# Nanobody recognition of a RelE/ParE family toxin

The nanobody covers a largely helical surface of a type II toxin-antitoxin system RelE/ParE family toxin from the Chryseobacterium group, where glutamates border aromatic and aliphatic side chains. All structures and outcomes described here are computational predictions, untested by experiment.

Target sequence: MFKIRWMPEAEQEYYSTLEYWIEHNKSTEYSLKIMQEVERFEEILISNPHLGKTTNTELSVLKITMLNQFYIYYKVTQRTINIIAFKSTHEDHHKHGLGI

Starting nanobody: QVQLVESGGGLVQAGGSLRLSCAASGFTELIRYMAWFRRAPGKEREFVAAIDLKSDSTYYADSVKGRFTISRDHAKNTVSLQMNSLRPEDTAVYYCAARFLPSSGEFTTEGFGYWGQGTRVTVSA

The two are predicted to dock like this:
């Protein structure tokens, strides 16, 4: 069975995203929705690790779009799905240099 | 923000028992795991126990298995650590920590975004 592992940068981006939307909305509702959707996608990825779209063939990076607002970037190694980034679709991607 | 407050630390003789509590406030509905870590003098923080607040699954460091029990009160957003058969090497500052992310069962300090101030446990010989 595959396992999910969040890399430190992706974890930080995820926490920052949840806190941003709580502060922006003055409510936890959207952040809870983000959290629920991440948990749902983790379950889907465990069942179908290569569901995402290939974004960098040489580095084997895959991408999933979530809520039409976020990208989850990940790599599959042996029995582990490594979440390497969690980004907004509205971020200026040319500034981030992810190799993806 | 999430705030975590530990209580229940103190001085106890070897072989004794102590119960720590951690009360969570703020955005507590976002918490997936609550955990206890500890730091002995001159050492780094080490994992003690964790509980998955979604499934109630529990996890323990090998050094405390069978002696410590982590539990939670669903109604009060409180997590407790029952520590039995205490040894002098259990002497440390005990920290409560919270994690929003799902985990693969490996608990390191890096995955926990919120921390309490700690409560001191001293186990005398």
């Amino acid at each position: 069975m595959f396992k999910i592992r969040w890399m430190p940068e992706a974890e930080q981006e995820y926490y920052s995203t949840l806190e941003y939307w709580i502060e922006h909305n003055k409510s936890t509702e959207y952040s809870l929705k983000i959290m629920q959707e991440v948990e749902r996608f983790e379950e889907i990825l465990i069942s179908n690790p290569h569901l995402g779209k290939t974004t960098n063939t040489e580095l084997s990076v895959l991408k999933i779009t979530m809520l039409n607002q976020f990208y989850i970037y990940y790599k599959v190694t042996q029995r582990t799905i490594n979440i390497i980034a969690f980004k907004s679709t509205h971020e200026d991607h040319h500034k981030h240099g992810l190799g993806i | 923000q999430v705030q975590l407050v530990e209580s229940g630390g103190g001085l106890v003789q070897a072989g004794g028992s102590l119960r720590l509590s951690c009360a969570a406030s703020g955005f507590t509905e976002l918490i997936r795991y609550m955990a206890w870590f500890r730091r002995a003098p001159g050492k780094e923080r080490e994992f003690v126990a964790a509980i998955d607040l979604k499934s109630d699954s529990t996890y323990y460091a090998d050094s405390v298995k069978g002696r410590f029990t982590i539990s939670r009160d669903h109604a009060k957003n409180t997590v407790s650590l029952q520590m039995n058969s205490l040894r002098p090497e259990d002497t440390a500052v005990y920290y409560c920590a919270a994690r929003f992310l799902p985990s693969s069962g490996e608990f390191t300090t890096e995955g926990f975004g919120y921390w309490g101030q700690g409560t001191r446990v001293t186990v005398s010989a």

Numbering is sequential along each chain and follows no antibody scheme. Initially, the nanobody's CDR1 loop rests on target Ile22, Thr28, Leu32 and Met35, while CDR3 covers target Trp6, Tyr14, Tyr15 and Leu18. Each candidate carries mutations in the template, the best nanobody so far, and is compared with it.

## 1. G113A

G113A scores level with the template, which is retained. The added methyl group in CDR3 turns a marginal contact with target Tyr15 into packing. However, binder Gly111 loses its backbone hydrogen bond to that tyrosine and binder Pro102 leaves target Glu42, so gains and losses may cancel.

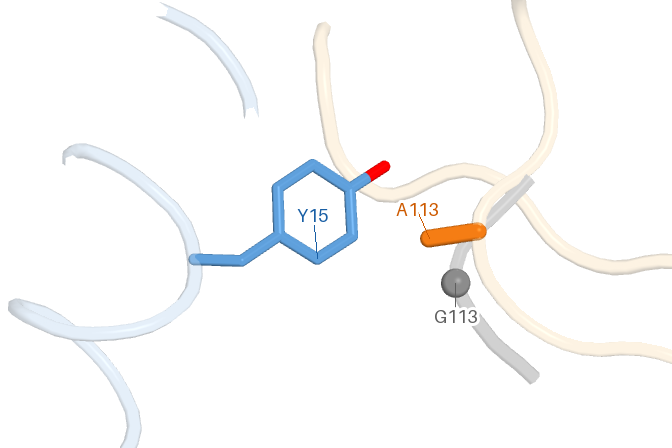
G113A beside target Tyr15, with the old residue in gray, the new in orange and the target in blue. Dashes in these pictures mark polar contacts in a single prediction; some don't hold up in repeat predictions, and the text doesn't count them.

## 2. Y114W

With Y114W, the candidate scores below the template and is discarded. The CDR3 tyrosine donates a hydrogen bond to target Glu19, whereas the mutant cannot be placed reliably. Exchanging the hydroxyl for a bulkier ring system plausibly disrupts that pairing.

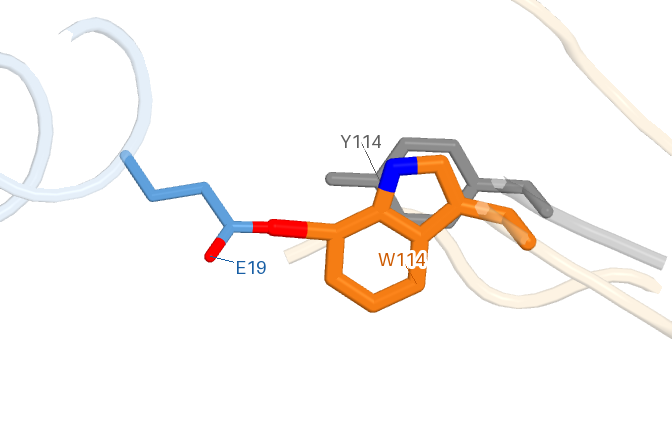
Y114W shown with target Glu19.

## 3. E29L and S104W

Together, E29L and S104W score below the template, and neither is kept. In CDR1, Glu29 lies against target Thr28 and Leu32 and hydrogen-bonds to the former, which a leucine side chain cannot do. In CDR3, Ser104 only grazes target Lys3 and Ile4. The mutant's position is uncertain, and either change could be responsible.

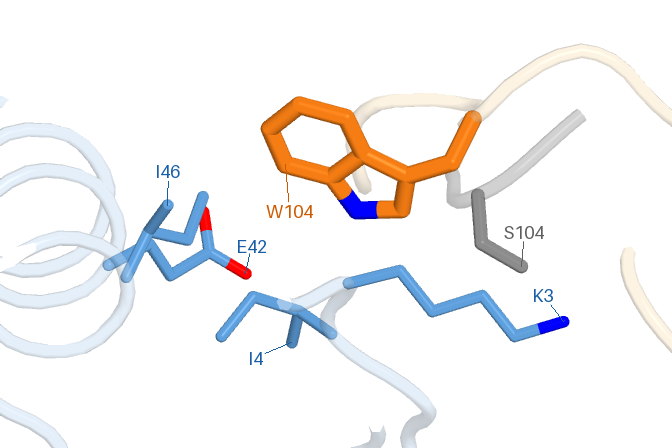
S104W shown with target Lys3, Ile4, Glu42 and Ile46.

## 4. L30W and A98Y

The candidate carrying L30W and A98Y scores below the template and is set aside. Binder Leu30 sits among target Ile22, Ser31, Leu32 and Met35, while binder Ala98 scarcely reaches target Tyr15. Large aromatic rings may overfill either site, though no dependable arrangement emerges to show this.

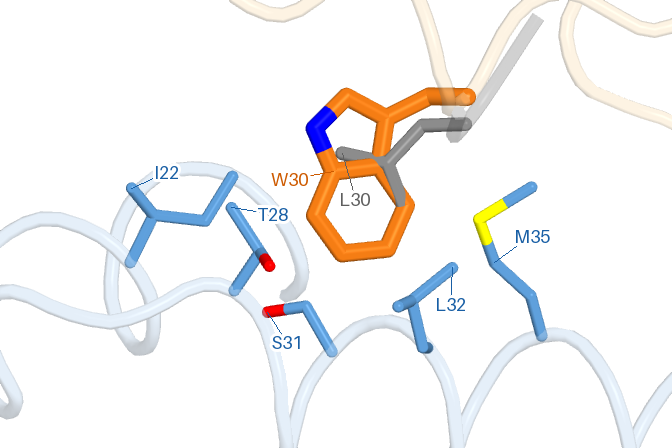
L30W with target Ile22, Thr28, Ser31, Leu32 and Met35.

## 5. L101G

L101G scores about the same as the template, so leucine stays. Removing this CDR3 side chain replaces packing against target Trp6, Glu11 and Tyr14 with faint contact at Tyr14 and Tyr15. Binder Pro102 now meets target Trp6, and binder Lys54 leans on target Glu39, which may compensate.

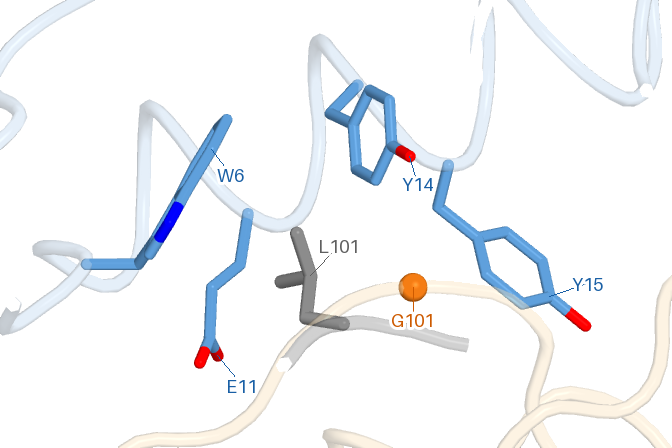
L101G with target Trp6, Glu11, Tyr14 and Tyr15.

## 6. S104H and G105E

S104H with G105E scores above the template and replaces it. Where binder Gly105 had no lasting contact, glutamate forms a salt bridge with Lys3 on the target's strand. Binder His104 finds no stable partner, but neighbouring Ser103 gains packing on target Ile4 and a hydrogen bond to target Glu42. Engaging the strand appears to outweigh the lost bond between binder Gly111 and target Tyr15, although neither mutation is tested alone.

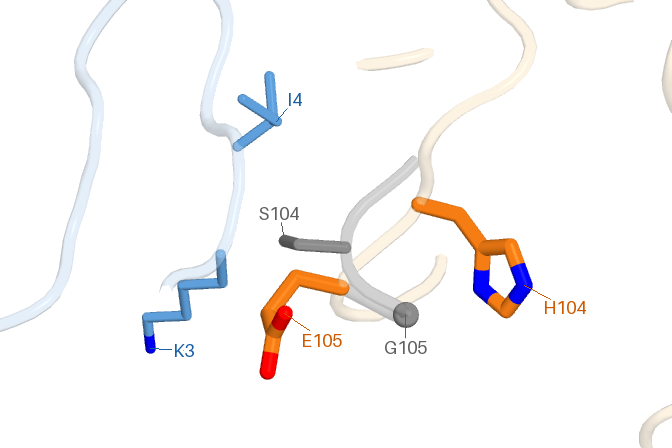
G105E and S104H beside target Lys3 and Ile4.

## 7. L30M, P102A and S103Y

Combining L30M, P102A and S103Y gives a candidate that scores above the template, and all three are carried forward. Binder Met30 keeps leucine's contacts and adds target Leu18 and Thr28, while Ala102 touches target Glu39 as the template's proline does. Binder Tyr103 spreads across target Lys3, Ile4, Glu42 and Ile46, hydrogen-bonding to the Ile4 backbone and, through its own backbone, to Glu42.

Binder Lys54 and Arg99 lose their salt bridges to target Glu39 and Glu11, respectively. Broader packing may more than repay this, but the credit cannot be divided among the mutations.

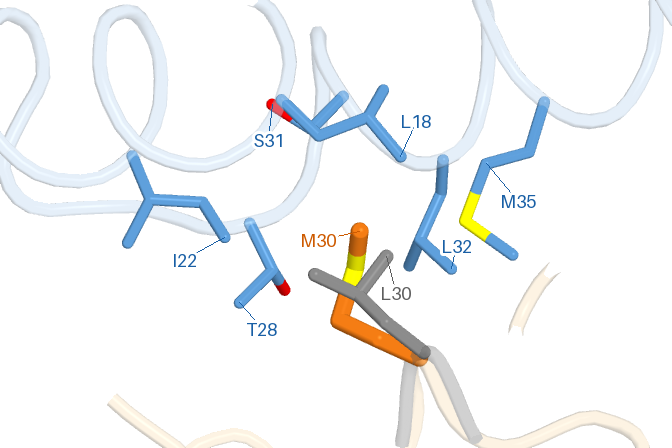
L30M with target Leu18, Ile22, Thr28, Ser31, Leu32 and Met35.

## 8. L101I

On its own, L101I scores above the template and is adopted. Isoleucine preserves contact with target Trp6 and Tyr14 and also reaches Tyr15. Since glycine matched leucine in an earlier template, the advantage probably reflects how a side chain branched near the backbone fits these aromatic rings, more than bulk alone.

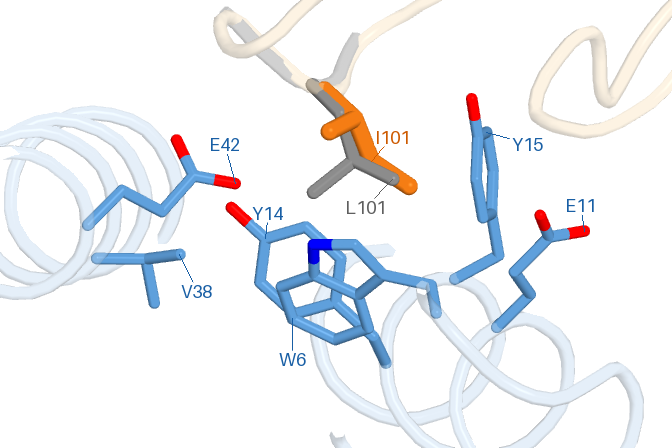
L101I with target residues including Trp6, Glu11, Tyr14 and Tyr15.

## 9. E110R

E110R scores far below the template and is rejected. The CDR3 glutamate only brushes target Glu11, and the arginine settles against target Pro8. These contacts do not explain so large a decline.

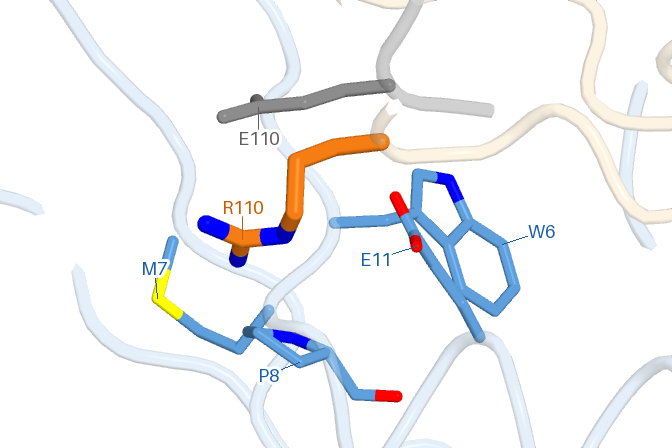
E110R beside target Trp6, Met7, Pro8 and Glu11.

## 10. E29Y and Y103E

The pairing of E29Y and Y103E scores far below the template, which stands. No reliable placement is found. Binder Glu29 had hydrogen-bonded to target Thr28, and binder Tyr103 had spanned strand and helix. Glutamate at 103 would remove that ring and bring negative charge near target Glu42, a likely penalty, although E29Y may contribute.

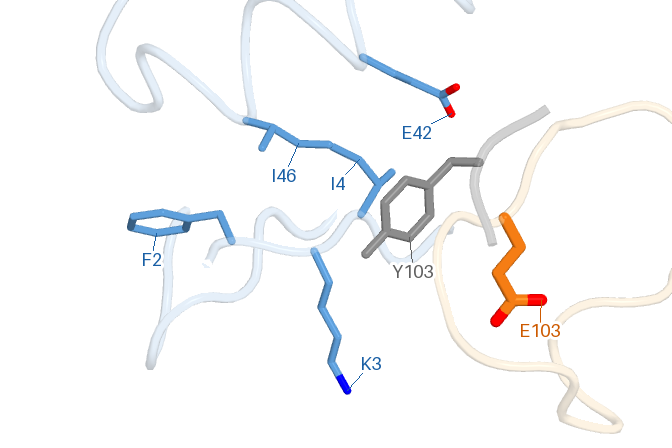
Y103E with target Phe2, Lys3, Ile4, Glu42 and Ile46.

## 11. Y103V and Y114K

With Y103V and Y114K, the nanobody scores far below the template, and both tyrosines are retained. Its docking is uncertain, so only the former contacts offer clues. Valine is probably too short to span target Ile4, Glu42 and Ile46. Lysine could pair with target Glu19, but lacks the ring that binder Tyr114 now rests against target Tyr15.

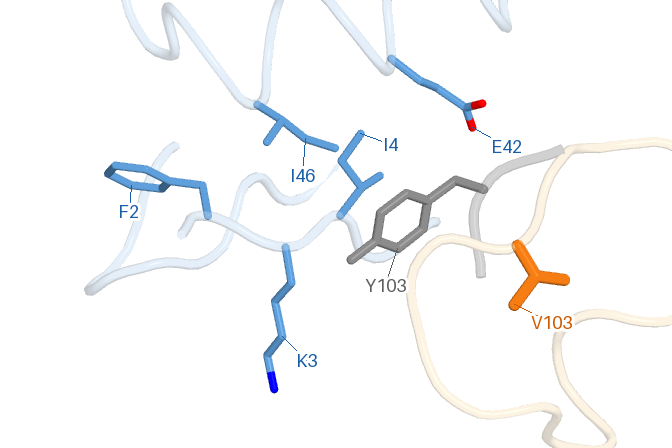
Y103V laid onto the earlier design's pose, with target Phe2, Lys3, Ile4, Glu42 and Ile46.

## 12. M30L and F100W

M30L plus F100W scores far below the template and goes no further. Binder Met30 had covered the helical patch around target Leu32, while binder Phe100 had fitted against target Tyr15, Leu18 and Met35. The mutant has no trustworthy pose. Because earlier templates accommodate Leu30, suspicion falls on the larger tryptophan.

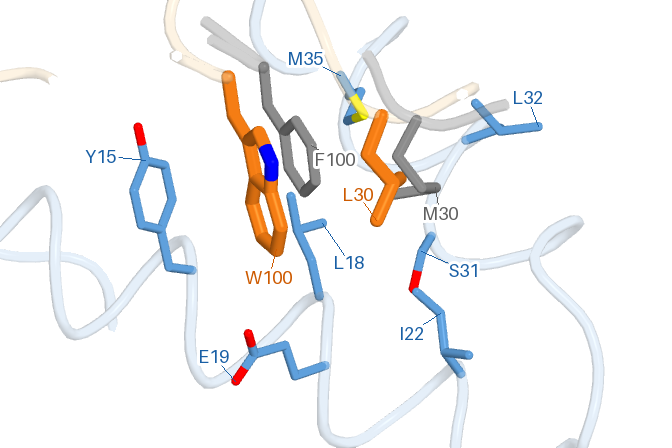
M30L and F100W with target residues including Tyr15, Leu18, Ile22 and Met35.

## 13. M30L and D52R

Introducing M30L with D52R yields a candidate that scores above the template and succeeds it. Binder Leu30 keeps target Thr28, Leu32 and Met35 but gives up Leu18, Ile22 and Ser31. Position 52, in CDR2, makes no persistent contact before or after.

Elsewhere, binder Arg32 gains packing on target Met35, and target Arg5 acquires contact with binder His104 and a salt bridge with binder Glu106. The benefit may therefore be indirect, perhaps through a shift in the loops.

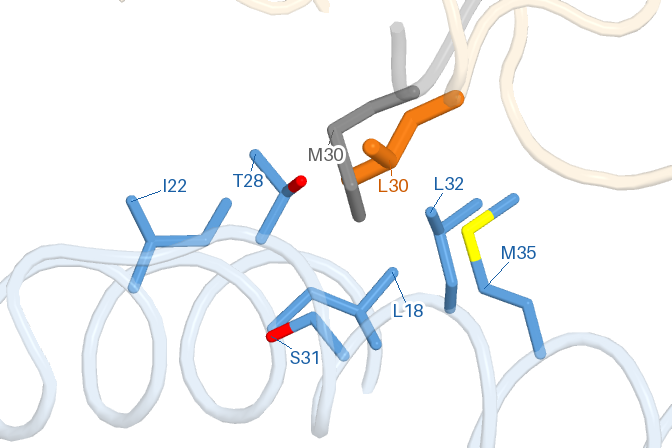
M30L with target Leu18, Ile22, Thr28, Ser31, Leu32 and Met35.

## 14. L30M and E105W

L30M and E105W together score on a par with the template and are not adopted. Binder Met30 regains target Leu18 and Ile22. Binder Trp105 forfeits glutamate's salt bridges to target Lys3 and Arg5, yet preserves packing on Lys3 and a backbone-to-backbone hydrogen bond with target Ile4. Either the changes offset each other, or backbone pairing matters more here than charge.

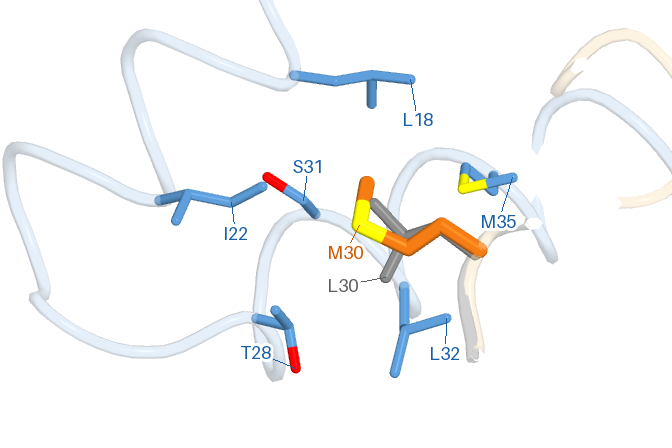
L30M beside target residues including Leu18, Ile22, Leu32 and Met35.

## 15. E105D and G111A

The candidate with E105D and G111A scores above the template and takes its place. Binder Asp105, although shorter, maintains the salt bridges to target Lys3 and Arg5 and the backbone pairing with Ile4. Binder Ala111 keeps a backbone hydrogen bond to target Tyr15 and adds one to Glu11, while binder Glu106 loses its bridge to target Arg5. Both replacements are less flexible and might steady CDR3, but their effects are not separated.

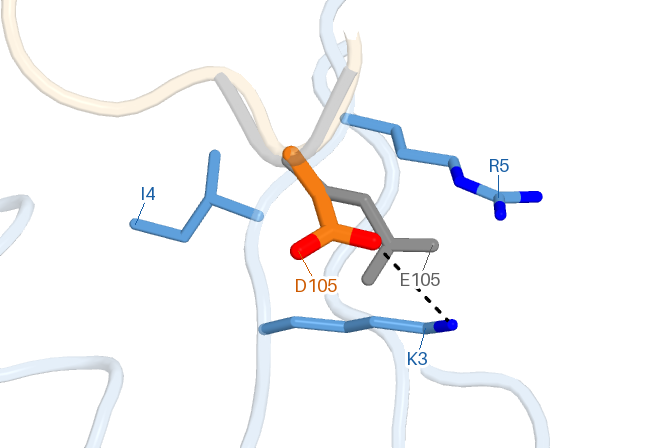
E105D beside target Lys3, Ile4 and Arg5.

## 16. R32K and E106D

R32K with E106D scores far below the template and is dropped. Binder Lys32 reproduces arginine's packing on target Met35 and its salt bridge to Glu39. Binder Asp106 even forms a salt bridge with target Arg5, which the glutamate hardly reached. The contacts leave this result unexplained.

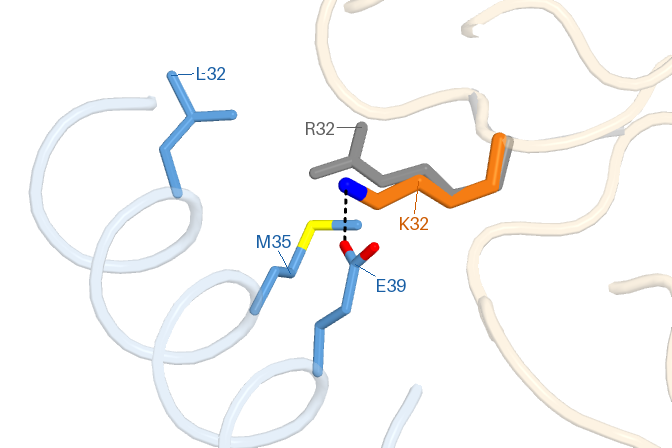
R32K with target Leu32, Met35 and Glu39.

## 17. F100W and D105P

Carrying F100W and D105P, the candidate scores far below the template, which remains unchanged. Binder Trp100 holds target Tyr15 and Leu18 but trades Met35 for Glu19. Binder Pro105, lacking both charge and a backbone amide hydrogen, loses contact with target Lys3, Ile4 and Arg5. Binder Tyr103 also loses its backbone bond to target Trp6, and binder His104 leaves Arg5. This suggests that the loop loosens from the strand, though tryptophan may share the blame.

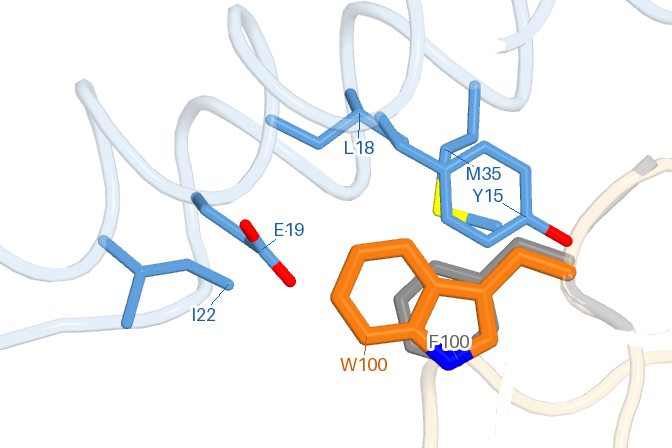
F100W with target Tyr15, Leu18, Glu19, Ile22 and Met35.

## The resulting design and the target's preferences

Candidate 15 is the best overall, scoring far above the starting nanobody with a confidently predicted interface. Its net mutations are D52R, L101I, P102A, S103Y, S104H, G105D and G111A.

Final sequence: QVQLVESGGGLVQAGGSLRLSCAASGFTELIRYMAWFRRAPGKEREFVAAIRLKSDSTYYADSVKGRFTISRDHAKNTVSLQMNSLRPEDTAVYYCAARFIAYHDEFTTEAFGYWGQGTRVTVSA

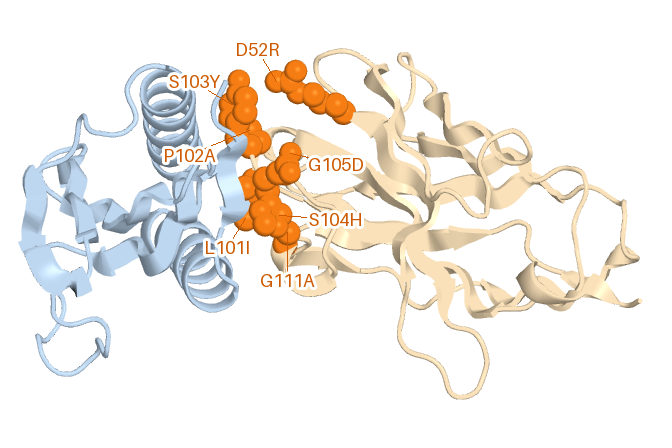
The final complex, with the target in pale blue, the binder in pale orange and side chains that differ from the start as orange spheres.

On the helices, the predictions favor moderately sized hydrophobic side chains: leucine or methionine at binder position 30 against target Leu32 and Met35, phenylalanine at 100 against target Tyr15, Leu18 and Met35, and isoleucine at 101 among target Trp6, Tyr14 and Tyr15. Around them, binder Glu29, Arg32 and Tyr114 supply polar partners for target Thr28, Glu39 and Glu19, respectively, and small residues at 111 and 113 offer backbone hydrogen bonds to target Tyr15.

Along the strand, they favor tyrosine at binder position 103, bridging target Ile4 to Glu42, Glu43 and Ile46, and histidine at 104 against target Arg5 and Trp6. Position 105 suits an acidic residue that pairs with the target's Ile4 backbone and complements its Lys3 and Arg5.

The predictions disfavor arginine at 110 and tryptophan at 114 individually. Evidence from combined mutations also argues against tryptophan at 30 or 100, proline at 105, replacing binder Glu29 or Tyr103, and assuming that charge-preserving exchanges such as R32K with E106D are harmless.